Side-chain substitutions in a nanobody against an NTF2 family protein

The target is a nuclear transport factor 2 family protein from Niveispirillum.

Target sequence: MTNGTYTASAPAGAEDWVSAFFRTADACDADALAASFAERIDMRFANNPPATTREEARDGLRAFLTHLTGMRHEAHARFTDGEGVVQLATVTYILPGGREVPLPVASHLRRNEAALIDRLWIYIDLAPLFAHP

Starting nanobody, numbered sequentially along its chain: QVQLQESGGGLVQPGGSLRLSCAASGSTSNILSMGWYRQVPGKERELVATISFTDVTYFADSARGRFTISRGNAKNTVYLQMNNLKPEDTAVYYCWSIRLFQGREETWGQGTQVTVSS

This is the structural model for those sequences.
Amino acid sequence: MTNGTYTASAPAGAEDWVSAFFRTADACDADALAASFAERIDMRFANNPPATTREEARDGLRAFLTHLTGMRHEAHARFTDGEGVVQLATVTYILPGGREVPLPVASHLRRNEAALIDRLWIYIDLAPLFAHP
Amino acid sequence: QVQLQESGGGLVQPGGSLRLSCAASGSTSNILSMGWYRQVPGKERELVATISFTDVTYFADSARGRFTISRGNAKNTVYLQMNNLKPEDTAVYYCWSIRLFQGREETWGQGTQVTVSS
């Protein structure tokens, strides 16, 4: 039973690794996310300079996620290429006080031969999140 | 890179008030929090107050109830209102900010002296 979105490949039965990644992200748990990263990773979050190690990526994600009271992704489509998966989604950031900020996001995920993430490019315009009501 | 400029320090009598301001310039997009630390000679810097981009504030116990922190209309300026000042509030006050980045990208101001004495 779908929620009215079109998911390109999906996901019946056992949870695929991309869905598991975003479920972990939605728990706002930077340490759990970083457990899936390769020691060397290319992580780009919006227009920030890249994180190049697991620890840099974890620390950046933690610094951001600690400001949220919640987060959820609603996947709309996924596209596979030879370098990984791109997911198009709406991410909704939930802020202290209950304000919700839904934003379009595209995420490019790639894994190495050990099945650890070595590329995480998050294409998003965060400006509405930093705007004050 | 972010640059922080403090102002508003000075000499005040016990029980008096001061308002510190800090203007951020340069690469100020995506600032996660701004705030104030202070340092007494011979001691480590200690947190006084912060305000996040979601307007959540935090105060150290020594400041709670006497100090308030606010953000200016331009969003890149923060103010520390210090009321009922005591001699133990004498310190150099540093503006501090952290910007969204891989890990921590902290920036510190040059500091402004606050002296509370008769």
């Amino acid at each position: 039973m779908t929620n009215g979105t079109y998911t390109a490949s999906a996901p019946a039965g056992a949870e695929d690794w991309v869905s598991a990644f975003f479920r972990t992200a939605d728990a706002c748990d930077a340490d759990a996310l970083a457990a899936s990263f390769a020691e060397r990773i290319d992580m780009r979050f919006a227009n920030n300079p890249p994180a190049t190690t697991r620890e840099e990526a974890r620390d950046g994600l933690r610094a951001f996620l600690t400001h949220l009271t919640g987060m959820r992704h609603e996947a709309h489509a996924r596209f596979t290429d030879g370098e990984g998966v791109v997911q198009l989604a709406t991410v909704t950031y939930i802020l202290p006080g209950g304000r919700e900020v839904p934003l379009p996001v595209a995420s490019h995920l790639r894994r190495n031969e050990a099945a650890l993430i070595d590329r995480l490019w998050i294409y998003i315009d965060l400006a509405p999140l930093f705007a004050h009501p | 890179q972010v640059q922080l400029q403090e102002s508003g320090g000075g000499l005040v009598q016990p029980g008096g008030s001061l308002r510190l301001s800090c203007a951020a310039s340069g690469s100020t997009s995506n600032i996660l929090s701004m705030g104030w630390y202070r340092q007494v000679p011979g001691k480590e810097r200690e947190l006084v107050a912060t305000i996040s981009f979601t307007d959540v504030t935090y105060f150290a116990d020594s400041a709670r109830g006497r100090f308030t922190i606010s953000r200016g209309n331009a969003k890149n300026t923060v103010y520390l209102q210090m009321n009922n000042l005591k001699p133990e509030d004498t310190a150099v006050y540093y503006c501090w900010s952290i910007r969204l980045f891989q890990g921590r990208e902290e920036t510190w101001g040059q500091g402004t002296q606050v002296t509370v004495s008769s």

All structures here are computer models, and every effect on binding is predicted from them rather than measured.

The first round makes the substitution Leu32Phe in the nanobody's CDR1, and predicted affinity decreases. Neither the starting design nor the variant can be placed reliably on the target, so contacts cannot explain the loss. The starting design remains the template, the best design so far and the basis for the next substitution.

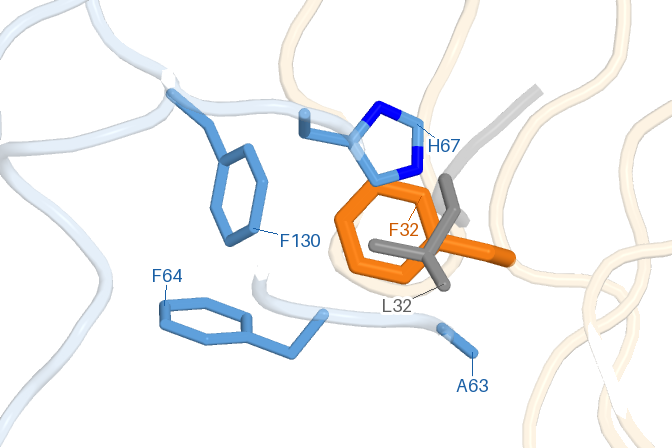
Leu32Phe with target Ala63, Phe64, His67 and Phe130, showing the old side chain in gray, the new one in orange and target residues in blue. The close-ups each come from a single predicted structure, whose polar contacts are dashed; the description keeps to bonds found in a majority of the models.

Asn30Asp, also in CDR1, gives a poorer predicted binder. It adds a negative charge with little change in shape, but the binding mode is still uncertain and the cause cannot be traced. Asn30 stays.

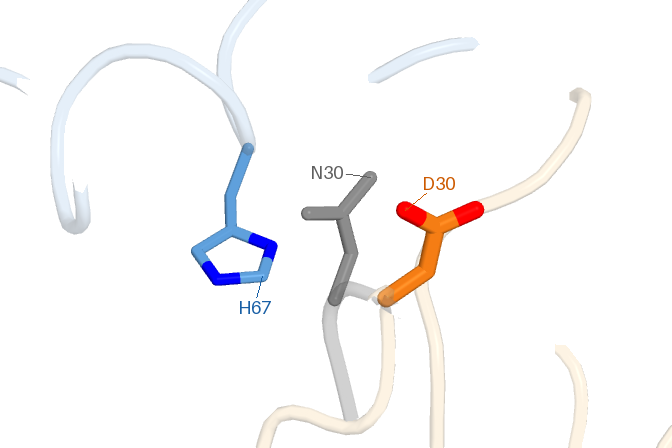
Asn30Asp near target His67, with the old binder superimposed on the new pose.

Ser33Asp, in the same loop, brings a predicted gain. The model now settles on a defined complex, in which Asp33 lies against the target's helical His67 and forms a hydrogen bond with it. A carboxylate reaches farther than a serine hydroxyl and readily accepts a hydrogen bond from an imidazole, so this pairing plausibly helps locate the nanobody. The variant becomes the template.

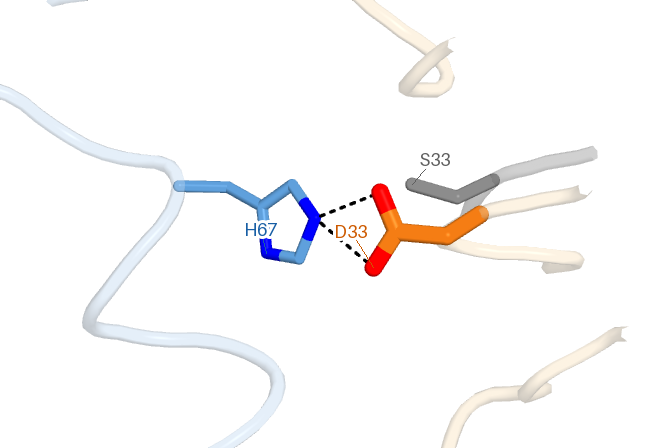
Ser33Asp with target His67.

With Phe53Leu in CDR2, predicted affinity decreases sharply. The template's Phe53 rests against His67, Leu129 and Phe130 on the target's helices, whereas the variant has no dependable binding mode. Leucine is hydrophobic too, but probably cannot replace a flat ring beside two aromatic partners. Phe53 is retained.

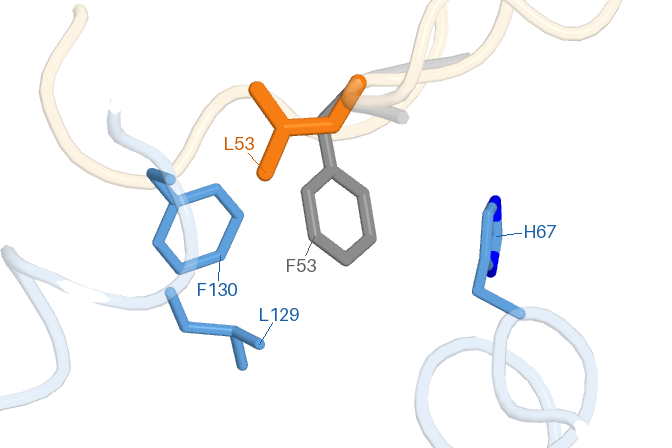
Phe53Leu overlaid on the earlier design's pose, with target His67, Leu129 and Phe130.

The next round tests Arg104Glu in CDR3, and the result is a predicted loss. Arg104 contacts the target's Asp59, and with glutamate the placement becomes uncertain. Reversing the charge likely turns an attraction into a repulsion, so the template keeps arginine.

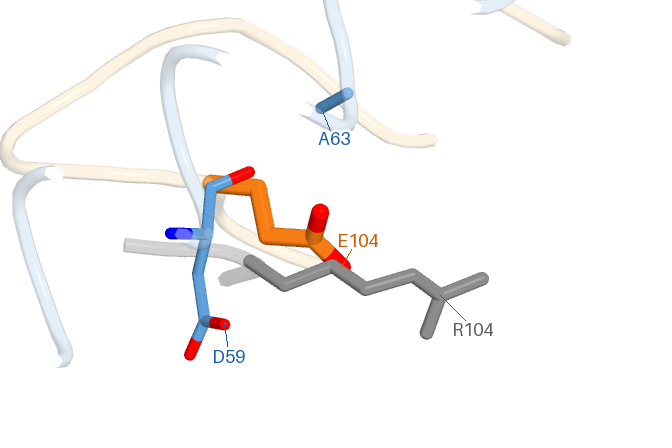
Arg104Glu with target Asp59 and Ala63.

Asp55His in CDR2 makes a much poorer predicted binder. Asp55 only grazes the target's His132, yet the variant loses its defined orientation. So slight a contact does not explain so large an effect, although aspartate might support the shape of its own loop. The substitution is dropped.

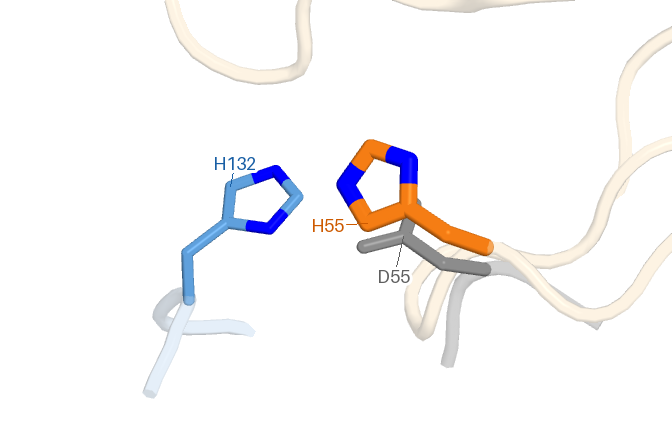
Asp55His overlaid on the earlier design's pose, with target His132.

A large predicted loss follows Thr54Gly, one position earlier. Thr54 sits against the target's Leu95 and Pro96, and without its side chain the model finds no convincing complex. Glycine removes the surface available to these nonpolar residues and may also loosen CDR2. Thr54 stays.

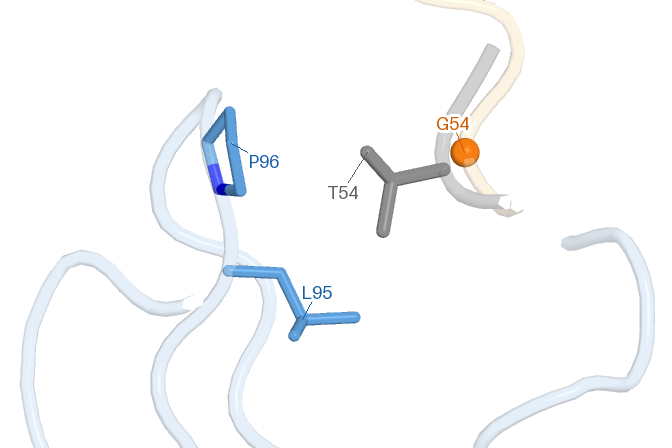
Thr54Gly overlaid on the earlier design's pose, with target Leu95 and Pro96.

Returning to CDR1 with Asp33Tyr, predicted affinity decreases steeply. The template's hydrogen bond from Asp33 to target His67 gives way to an unresolved binding mode. Serine and tyrosine both offer a hydroxyl and both fare worse than aspartate, suggesting that the site rewards a particular reach and charge more than polarity alone. Asp33 is kept.

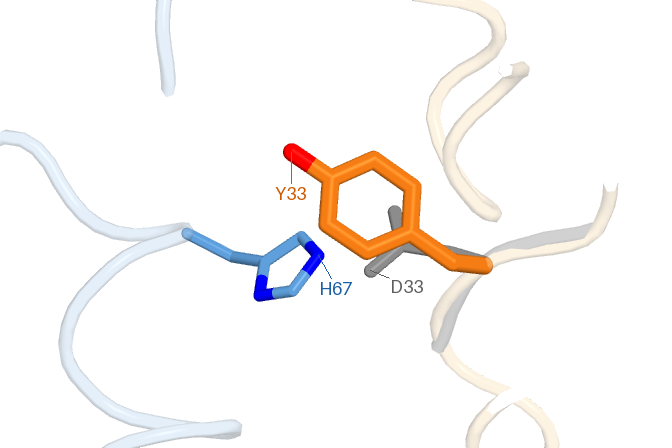
Asp33Tyr overlaid on the earlier design's pose, with target His67.

Phe53Asp produces a far poorer predicted binder. The ring's contacts with target His67, Leu129 and Phe130 are not replaced by any reliable arrangement. Although aspartate pairs with His67 from position 33, here it removes the aromatic surface and would put a charge beside hydrophobic residues. The template is unchanged.

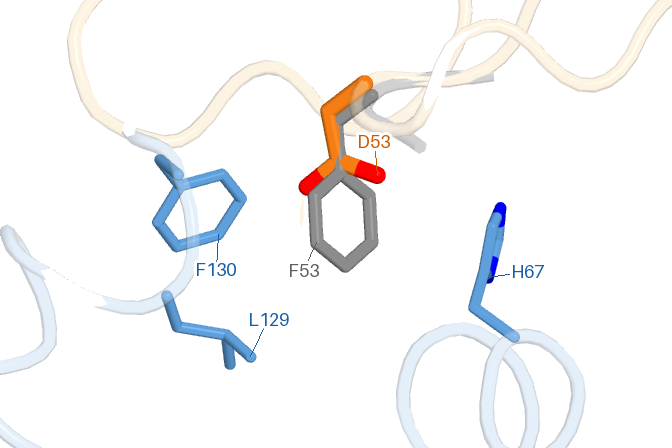
Phe53Asp overlaid on the earlier design's pose, with target His67, Leu129 and Phe130.

For Phe53Trp, the predicted loss is large. Tryptophan preserves aromatic character, but the variant cannot be positioned with confidence. The space bounded by target His67, Leu129 and Phe130 appears to select for size and shape as well, and the indole may be too bulky. Phenylalanine remains.

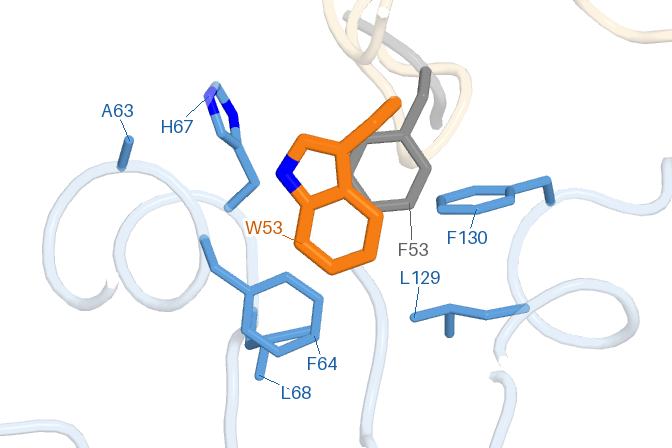
Phe53Trp with target Ala63, Phe64, His67, Leu68, Leu129 and Phe130.

Gln102Trp in CDR3 leaves predicted affinity essentially unchanged. Gln102 touches the target's Pro49, while tryptophan spreads across Met43, Arg44, Phe45, Pro50, Ala51 and Gly60 and forms a hydrogen bond to the Pro49 backbone. The broader contact brings no clear benefit, perhaps because accommodating the ring costs as much as it returns. Gln102 stays in the template.

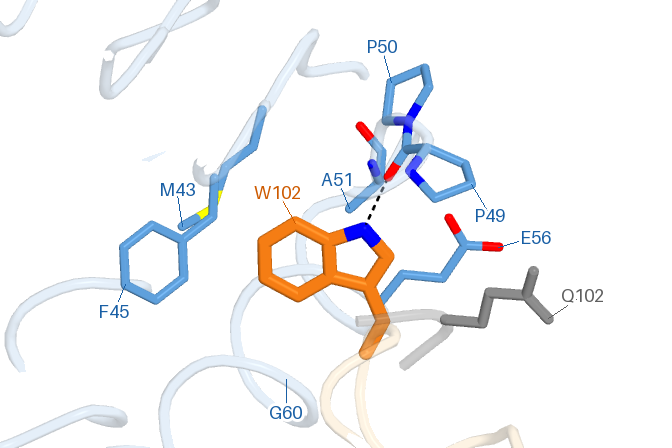
Gln102Trp with target Met43, Phe45, Pro49, Pro50, Ala51, Glu56 and Gly60.

With Ser52Ala in CDR2, predicted affinity increases. Serine and alanine each just brush target His67, and elsewhere the nanobody's Leu100 loses its contact with target Asn48, so the contacts do not account for the gain. Removing a poorly satisfied hydroxyl next to Phe53 is one possible reason. Ala52 joins Asp33 in the new template.

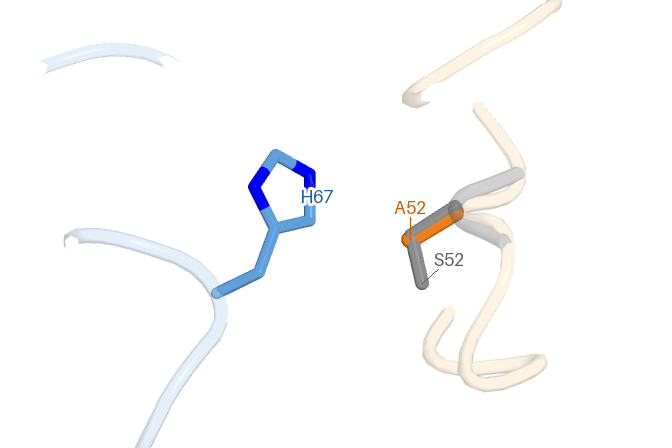
Ser52Ala with target His67.

Phe101Met in CDR3 yields about as good a predicted binder as the template. Phenylalanine lies against target Pro49, whereas the flexible methionine reaches Met43, Phe45 and Asn48. Meanwhile, framework Lys75 loses contact with target His132. The changes seem to trade one set of contacts for another of similar value, and Phe101 is retained.

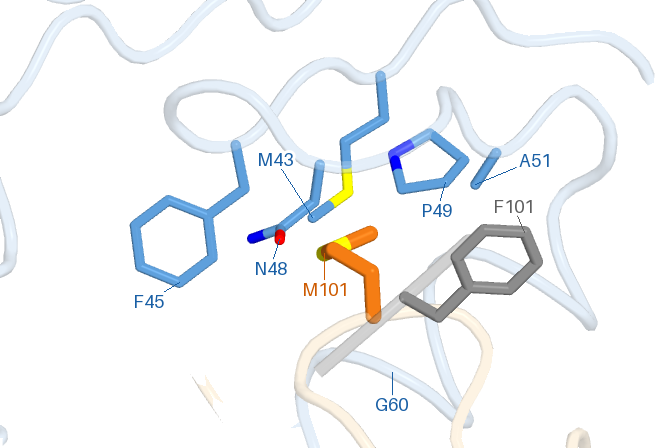
Phe101Met with target Met43, Phe45, Asn48, Pro49, Ala51 and Gly60.

Phe53Val results in a severe predicted loss. The variant has no well-defined fit, and its short, branched side chain is unlikely to span target His67, Leu129 and Phe130 as the ring does. Together with leucine, aspartate and tryptophan, this points to a site closely matched to phenylalanine, which is kept.

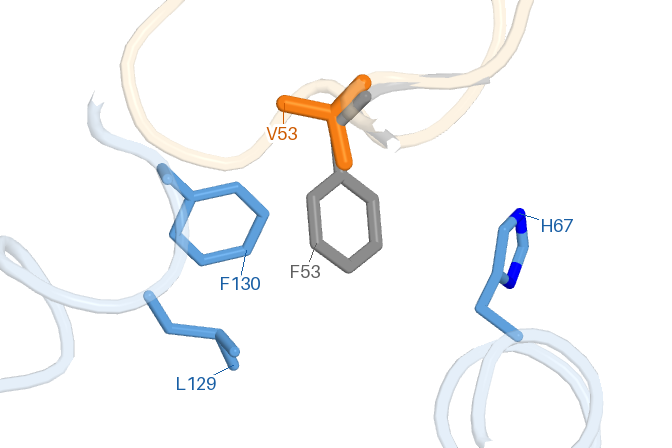
Phe53Val overlaid on the earlier design's pose, with target His67, Leu129 and Phe130.

Asn30Tyr in CDR1 makes a much better predicted binder. Asn30 touches only target Phe130; tyrosine keeps that contact and extends to Leu126 and to the loop residues Ala46 and Asn48. The nanobody's Arg104 also regains contact with target Asp59. The ring probably helps by bridging a hydrophobic helical surface and the adjacent loop, which neither asparagine nor aspartate is well shaped to do. Tyr30 is carried forward.

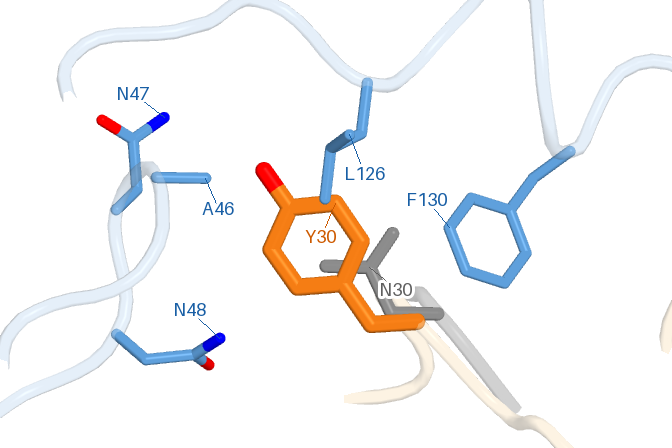
Asn30Tyr with target Ala46, Asn47, Asn48, Leu126 and Phe130.

The best design overall combines Asn30Tyr, Ser33Asp and Ser52Ala. It is a far better predicted binder than the starting nanobody, and its interface is modelled with confidence.

Final sequence: QVQLQESGGGLVQPGGSLRLSCAASGSTSYILDMGWYRQVPGKERELVATIAFTDVTYFADSARGRFTISRGNAKNTVYLQMNNLKPEDTAVYYCWSIRLFQGREETWGQGTQVTVSS

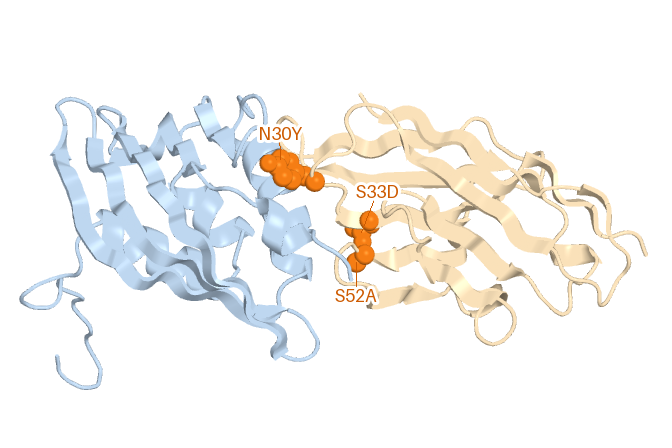
The whole final complex, with the target in pale blue, the nanobody in pale orange and the side chains that differ from the start as orange spheres.

Against this target, the predictions favor an aromatic and nonpolar core with well-placed charges beside it. The nanobody's Tyr30, Leu32 and Phe53 surround target Phe130, with Tyr30 reaching Leu126 and the neighboring loop, Leu32 meeting Ala63 and Phe64, and Phe53 fitting against His67 and Leu129. Position 33 is best served by aspartate, hydrogen bonded to target His67. In CDR2, the predictions prefer alanine at 52, threonine at 54 against target Leu95 and Pro96, and aspartate at 55. In CDR3, Leu100 covers target Phe45 and Gly60, and arginine at 104 complements Asp59. Positions 101 and 102, beside target Pro49, tolerate the alternatives tried, but broader contact there brings no predicted gain. The changes to avoid are a smaller, larger or charged replacement for Phe53, tyrosine at 33, glycine at 54, histidine at 55 and a negative charge at 104.